A nanobody against a bacterial TetR-type protein

The target was a bacterial HTH tetR-type domain-containing protein, possibly just one domain of it. The site was a mostly helical surface where hydrophobic side chains lay among charged ones. The effects on binding described here were estimated from modeled structures and have not been tested by experiment.

Target sequence: MKKTTKTDFSHAKQKRSEKTLDDLLDAALEIVEGAKPEKFTSRWLAEKSGYSLGTLIKRLGSIENVFLWAINKGREKHFESFAEIIAAFDSNRPLNEFIEMMTDECLAAIKKVNPKVIQFFENRSAKKNMLSSDFYNYTDVLVKPYLETAKRNKTQTFRDLSQDEAILIFRAILVLLERPFVEGNAIAGSAKHRKLVIENITRLLGK

Starting nanobody (VHH): DVQLQASGGGSVQAGGSLRLSCVASQNIFKNSPSGWYRQVPGSQRERVALIASVSPFYAGSVEGRFTISRDNAKNSIYLQMNNLKPEDSAVYYCRALYRKIYWGQGTQVTVSS

The predicted pose of the binder on its target:
């Protein structure tokens, strides 16, 4: 008995699982990219993912876990796009141009995000037994590309950072960029916000 | 599923110009890093140009000669290539990073002396 149908059945099960994850990732990115608050419901998530709510809950444990996972993964994928931008930075340009570029790209991205999505994520993570590292770790994908870009930079304006320090700094940089939008601060996205972010990032990354 | 289709390659004499186009089957270039890569047989693909939300980026070998642009209404990115050199001969691929990596099929550029 050399031929079996088990391989075909296993491939079908694996293909179905991968599609469900991709559909959840697509929905997560749409949530992060500015879903309207009045549509931010479990019914909306089921419709966007193309699967029943019961199927999603069976995979992820609860509807709250489905939302938190989706938001966290959507943010992580967004930051993977930034990793490519960091890696593309010209090695002959100094740190101040890197900071200006990074600030402008991040502000452009944050302006597309509905701040209520960030508030929802924070409120649900605070109430519960959510993994705190998943709440904060989505900027960590930027650390390796940054350290590699800084190492090959020829201008001597980038200081050496350990991996641990870079992780903390990049989490702090997100706070400087994001908090004014989430809090409804009048400076959010303004020239003043940009200036203050650049000045403080320069203190963190510069010599 | 998203498909990228590159076009606009061809043969040209050194000093000439070409304009490459890449059309996506869905609107993915709007908010995702997108760009052009090139490959000479036997080598790895190298990044030529990238366009992000605000900033373009260029390889040093093409800076000042090539210009990347995006037209979101047409689901397209472009590469204007001026002052072409024989060293620019390669297959050019468009690429988008939107949740995952998408590649076009490529378009040949040949620059003769």
């Amino acid at each position: 008995m050399k031929k079996t149908t088990k391989t075909d059945f296993s491939h079908a099960k694996q293909k179905r699982s991968e599609k469900t994850l991709d559909d959840l990732l697509d929905a997560a990115l749409e949530i992060v990219e500015g879903a309207k608050p009045e549509k931010f419901t479990s019914r909306w998530l089921a419709e966007k993912s193309g699967y029943s709510l019961g199927t999603l809950i069976k995979r992820l444990g609860s509807i709250e876990n489905v939302f938190l996972w989706a938001i966290n993964k959507g943010r992580e994928k967004h930051f993977e796009s930034f990793a490519e931008i960091i890696a593309a930075f010209d090695s002959n340009r100094p740190l101040n141009e890197f900071i200006e570029m990074m600030t402008d790209e991040c502000l452009a991205a944050i302006k597309k995000v509905n701040p209520k999505v960030i508030q929802f994520f924070e409120n649900r993570s605070a109430k519960k037994n959510m993994l705190s590292s998943d709440f904060y770790n989505y900027t960590d994908v930027l650390v390796k590309p940054y350290l590699e870009t800084a190492k090959r930079n020829k201008t001597q304006t980038f200081r050496d950072l350990s991996q641990d320090e870079a992780i903390l700094i990049f989490r702090a940089i997100l706070v400087l960029l994001e908090r004014p939008f989430v809090e409804g601060n009048a400076i959010a996205g303004s020239a003043k916000h940009r200036k203050l972010v650049i000045e403080n990032i320069t203190r963190l990354l510069g010599k | 599923d998203v498909q990228l289709q590159a076009s606009g390659g061809g043969s040209v004499q050194a000093g000439g110009s070409l304009r490459l186009s890449c059309v996506a089957s869905q609107n993915i270039f709007k908010n995702s890093p997108s760009g052009w890569y090139r490959q000479v047989p036997g080598s790895q693909r190298e990044r030529v140009a990238l366009i992000a939300s605000v900033s373009p980026f260029y390889a040093g070998s093409v800076e000042g000669r090539f210009t990347i642009s995006r037209d979101n209404a047409k689901n397209s990115i472009y590469l204007q290539m001026n002052n072409l050199k024989p060293e620019d001969s390669a297959v050019y691929y468009c690429r988008a990073l939107y949740r995952k990596i998408y590649w076009g099929q490529g378009t040949q550029v040949t620059v003769s002396s």

Numbering runs sequentially along each chain rather than by an antibody scheme. At the start, the binder's CDR2 lay across target I85, A88, M101 and E105, CDR1 reached target S81 and K112, and CDR3 met target E84 and D26. All substitutions were in the binder, and each candidate was compared with the parent, meaning the best design so far.

1. K30E + F57Q. K30 in CDR1 had no stable contact, while F57 in CDR2 rested on target I85, A88 and M101. Predicted affinity was higher, and this candidate became the parent. Q57 still lay against A88 and M101 but also hydrogen bonded to the target backbone at I85 and F89, which a phenyl ring cannot do. E30 made no lasting contact. The new bonds were the likeliest reason for the gain, although the two substitutions were never separated.

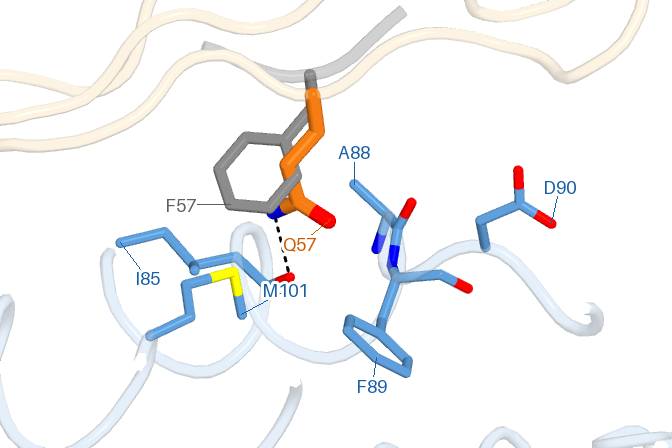
F57Q beside target I85, A88, F89 and M101, with the old side chain gray, the new one orange and target residues blue. Throughout, dashed lines are the polar contacts of just the one model drawn; the text follows the consensus of the predictions, so the two can differ.

2. Y58R + L97I. Y58 in CDR2 only grazed target D90, and L97 in CDR3 leaned on target E84. This candidate came out far behind in the prediction. R58 found no stable partner, and I97 met target S81 instead of E84. Binder A52 and Q57 also lost their contacts with target I85, so the cost may have come from unseating CDR2.

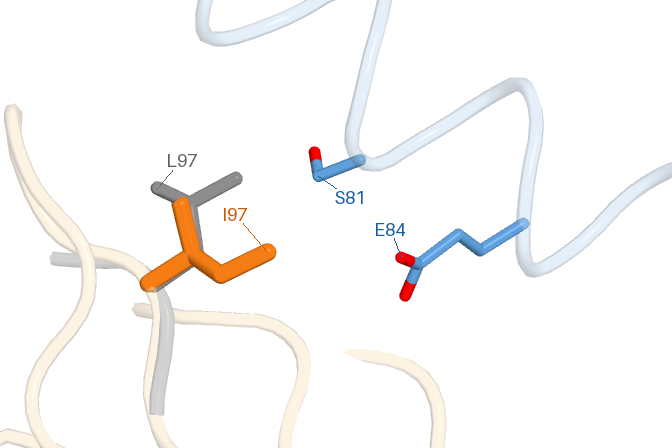
L97I near target S81 and E84, with the old binder laid onto the new pose.

3. V54L + S55D. Both CDR2 residues made backbone hydrogen bonds to target E105, and V54 also sat against target D104 and E105. Predicted affinity was much lower. No reliable pose emerged, so the new contacts were unknown. An aspartate beside two target carboxylates could have been repelled, or the longer leucine could have crowded the loop.

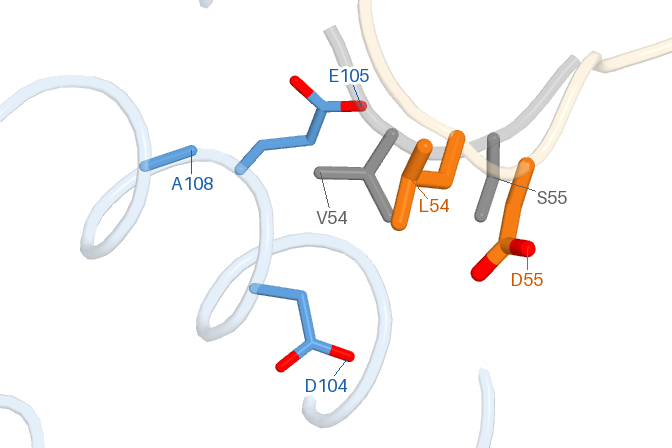
V54L + S55D near target D104, E105 and A108, with the variant laid onto the earlier design's pose.

4. P33V + Q57L. P33 in CDR1 touched target S81, and Q57 bonded to the target backbone while contacting A88 and M101. The prediction was essentially level, and the parent was kept. V33 reached target I85 as well as S81, while L57 covered target I85, A88 and M101 without hydrogen bonds. Added hydrophobic contact may have offset the lost polar interactions.

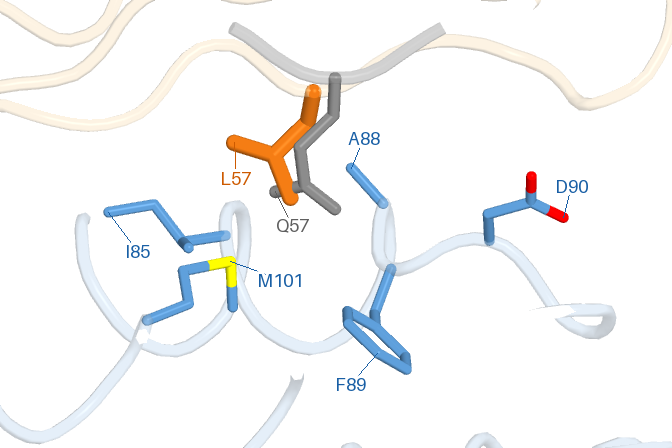
Q57L among target I85, A88, F89 and M101.

5. S55N + Y58R. S55 bound target E105 through a backbone hydrogen bond, and Y58 lay at the edge of target D90. The result was a far poorer predicted binder, with no dependable placement on the target. Asparagine may have been too large for the turn at E105, but Y58R had also been part of candidate 2, so either substitution could have been responsible.

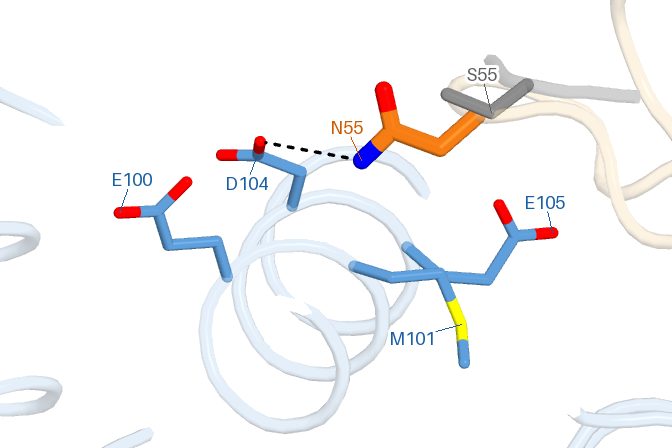
S55N near target E100, M101, D104 and E105.

6. A52R + S55K. A52 in CDR2 sat on target I85, and S55 had its backbone bond to target E105. The pair was expected to reduce affinity sharply, and the complex could not be modeled with confidence. Positive charge might seem to suit such an acidic surface, but these long side chains replaced small ones close to the target and probably lacked room.

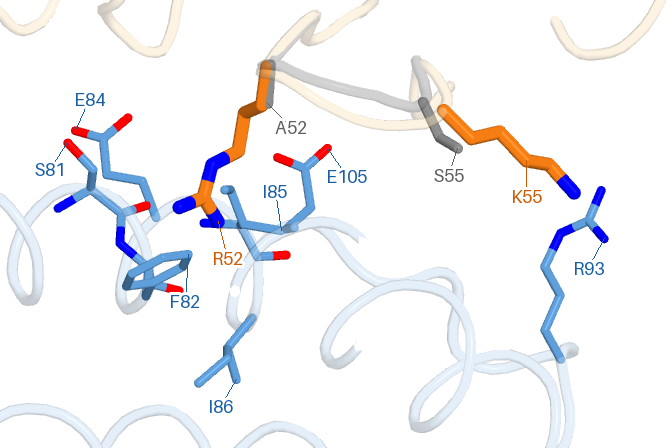
A52R + S55K near target I85, R93 and E105, with the variant laid onto the earlier design's pose.

7. S53V + R99K. S53 in CDR2 made a backbone hydrogen bond to target E105, and R99 in CDR3 formed a salt bridge with target D26. Predicted affinity hardly changed, so the parent stayed. V53 preserved the backbone bond, which needs no particular side chain, and added contact with target A108. K99 lost the bridge and only brushed target K77. Either the effects canceled or both were small.

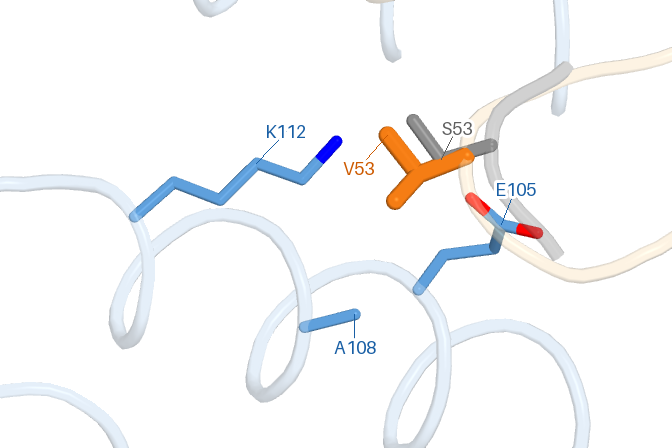
S53V beside target E105, A108 and K112.

8. A52H + Y98K. A52 contacted target I85, whereas Y98 in CDR3 had no consistent partner. This was a poorer predicted binder. H52 nevertheless lay against target F82, I85 and E105 and hydrogen bonded to E105, while K98 just reached target E33. The contacts did not explain the loss, though burying a polar ring may have carried a cost.

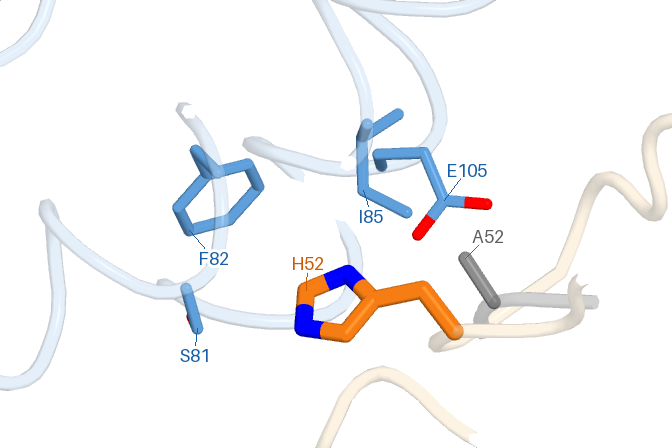
A52H among target S81, F82, I85 and E105.

9. P33E + L50I. P33 rested on target S81, and L50 in CDR2 on target I85. Predicted affinity fell steeply, and the pose was too uncertain to read. Glutamate would have brought negative charge close to target E84 and the hydrophobic I85, while isoleucine's branching near the backbone could have altered the fit at position 50.

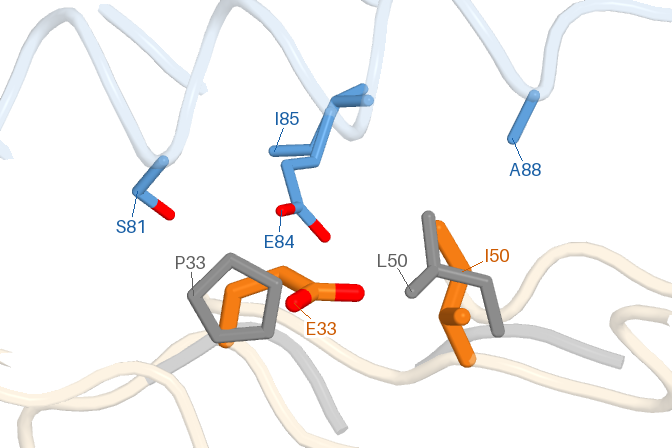
P33E + L50I near target S81, E84, I85 and A88.

10. P33V + L50R. The same contacts were involved, P33 with target S81 and L50 with target I85. The candidate finished well behind the parent in the prediction, without a trustworthy pose. Since P33V had been tolerated in candidate 4, suspicion fell on R50, a long, charged side chain at a hydrophobic contact.

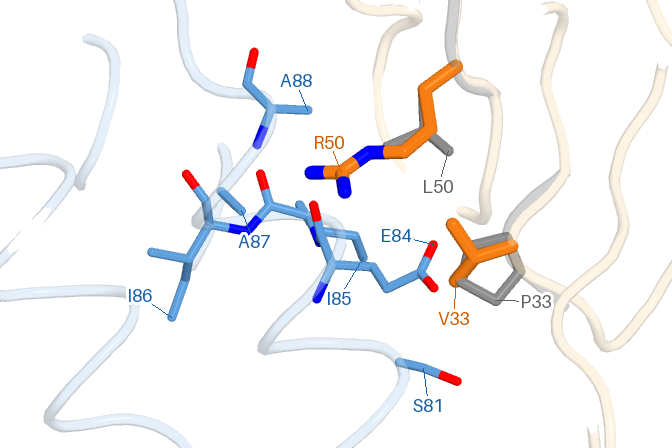
P33V + L50R near target S81, E84, I85 and A88, with the variant laid onto the earlier design's pose.

11. S53V + Y98L. S53 had its backbone bond to target E105, and Y98 had no regular contact. These substitutions were expected to reduce affinity. V53 again kept the bond and touched target A108, L98 engaged nothing consistently, and binder R99 lost its bridge to target D26. Candidate 7 had carried V53 and lost that bridge with little effect, which pointed tentatively to an indirect cost from L98.

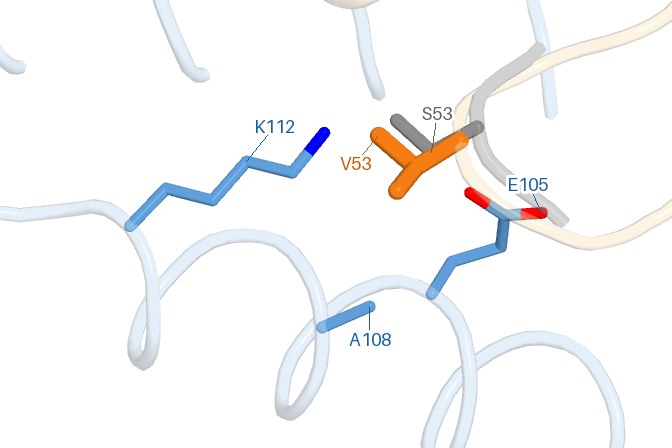
S53V next to target E105, A108 and K112.

12. Y58N + Y98L. Y58 made only glancing contact with target D90, and Y98 was not steadily engaged. Predicted affinity was far lower. N58 hydrogen bonded to target R93 and L98 grazed target K77, but the nanobody shifted, and its N31, P33 and A52 lost hold of target K112, S81 and I85, respectively. Every candidate that replaced Y58 fared badly in the prediction, suggesting that the tyrosine supported the binding geometry, although it was never changed alone.

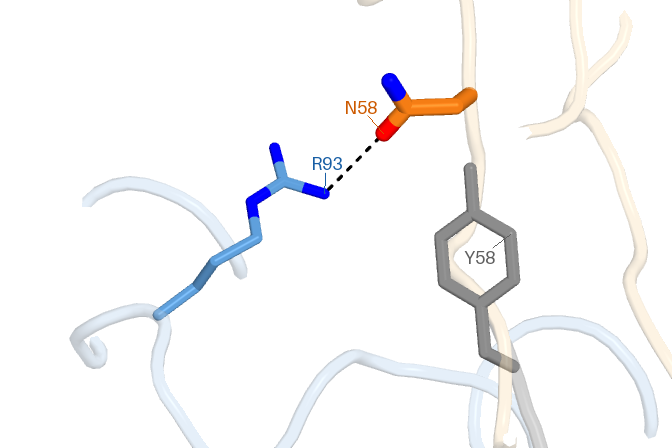
Y58N and target R93, with the old binder laid onto the new pose.

13. P33V + I101V. P33 touched target S81, while the binder's I101 in CDR3 had no stable target contact. This candidate came out ahead in the prediction and became the parent. V33 spanned target S81 and I85, and V101 stayed uninvolved. Binder L50 lost contact with I85, and framework E63 lost a salt bridge to target R93. Valine's hydrophobic fit against I85 plausibly helped, but an indirect contribution from V101 could not be excluded.

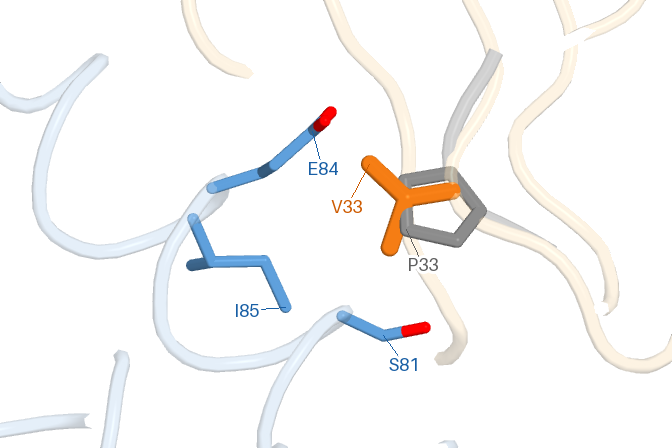
P33V beside target S81, E84 and I85.

14. A52G + Q57E. A52 lay on target I85, and Q57 bonded to the target backbone at I85 and F89 while touching A88 and M101. The candidate was a much poorer predicted binder and gave no convincing pose. Glycine removed the methyl group that had met I85. Glutamate, though shaped like glutamine, could not donate hydrogen bonds to backbone carbonyls and would have put negative charge near target D90. Either could have mattered.

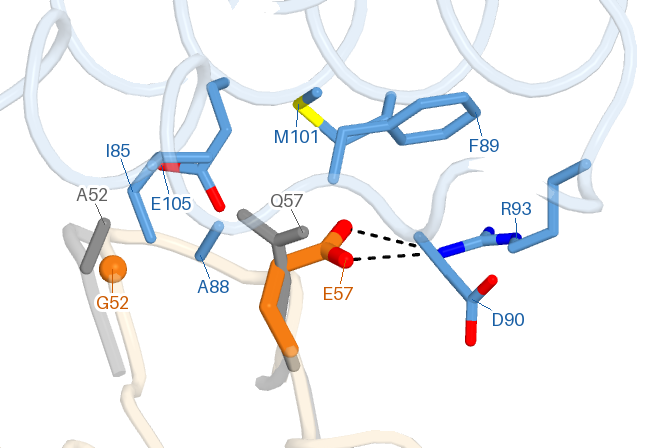
A52G + Q57E near target I85, A88, F89, D90 and M101.

15. Q57H + L97V. Q57 held the target backbone and contacted A88 and M101, while L97 now touched both target S81 and E84. A large drop in affinity was predicted. H57 lay on target I85 and M101 without the backbone bonds or the A88 contact, and the shorter V97 reached only S81. Leucine at 57 had been tolerated without those bonds, so lost packing at either position may also have counted.

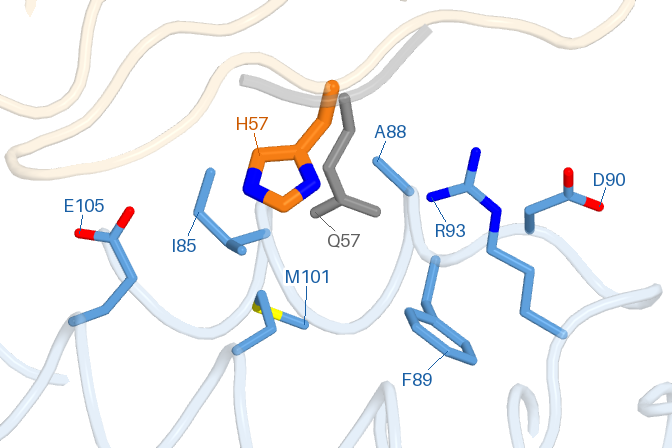
Q57H among target I85, A88, F89 and M101.

16. P56I + Y98D. P56 in CDR2 had no persistent contact, and Y98 by now skimmed target E33. The pair was expected to enhance affinity and was carried forward as the parent. I56 had no stable partner, and D98 only brushed target S81. Neighboring binder S55, however, gained contact with target M101 and E105 and another hydrogen bond to E105. Replacing the rigid proline may have let the loop settle, though similar S55 contacts had appeared in earlier candidates without a predicted gain.

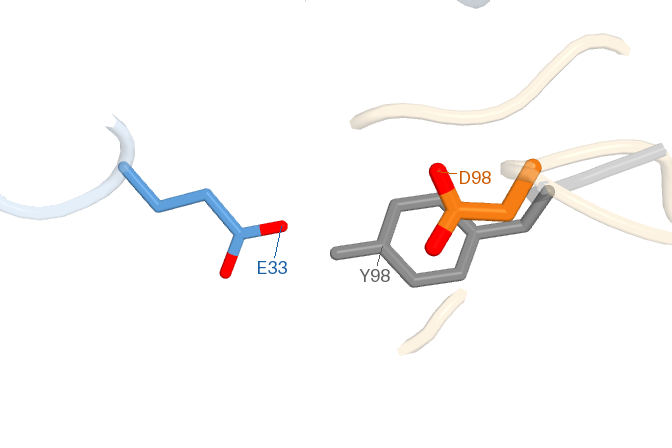
Y98D shown with target E33.

17. V33L + R95S. V33 lay across target S81 and I85, and R95 in CDR3 formed a salt bridge with target E84. The prediction put this candidate about even with the parent, which was retained. L33 extended to E84 as well, while S95 made no stable contact. Binder L97 also lost E84, and binder R99 lost a bridge it had formed with target E33. The larger leucine may have compensated, or these bridges may have contributed little.

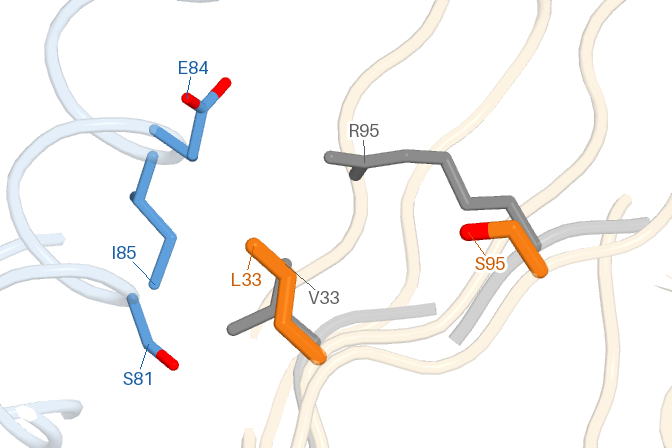
V33L + R95S near target S81, E84 and I85.

The best design overall was candidate 16, carrying K30E + P33V + P56I + F57Q + Y98D + I101V. Its predicted affinity was much higher than that of the starting nanobody, and its interface was modeled with confidence.

Final sequence: DVQLQASGGGSVQAGGSLRLSCVASQNIFENSVSGWYRQVPGSQRERVALIASVSIQYAGSVEGRFTISRDNAKNSIYLQMNNLKPEDSAVYYCRALDRKVYWGQGTQVTVSS

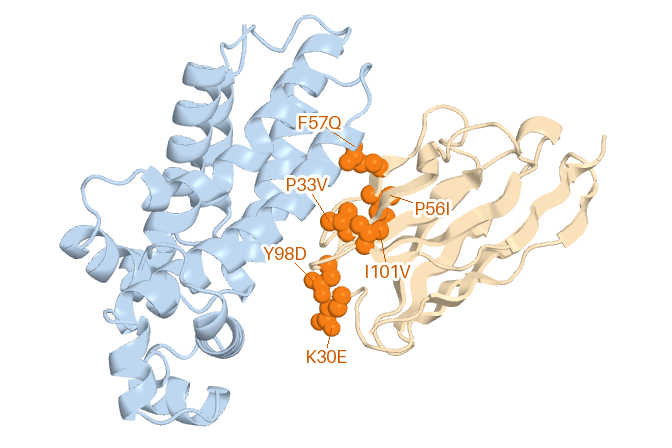
The whole final complex, with the target pale blue, the binder pale orange and side chains that differ from the start as orange spheres.

Taken together, the predictions favored an interface built around the target's I85, A88 and M101 patch and its E105. On the binder, that meant valine or perhaps leucine at 33, alanine at 52, and glutamine at 57 to bond with the target backbone, with leucine there a tolerated alternative. Binder residues 53 to 55 held E105 through backbone bonds, with valine at 54 and a small serine at 55. Around this core, binder N31 bonded to target K112 and L97 rested on target E84, while the salt bridges from binder R95 and R99 looked more dispensable.

The predictions also favored keeping binder L50 and Y58, and accepting isoleucine at 56 together with aspartate at 98. They argued against bulk at 52 or 55, acidic side chains at 33, 55 or 57, histidine at 57, and shortening or rebranching L97. Since substitutions always came in pairs, each of these preferences remained an inference.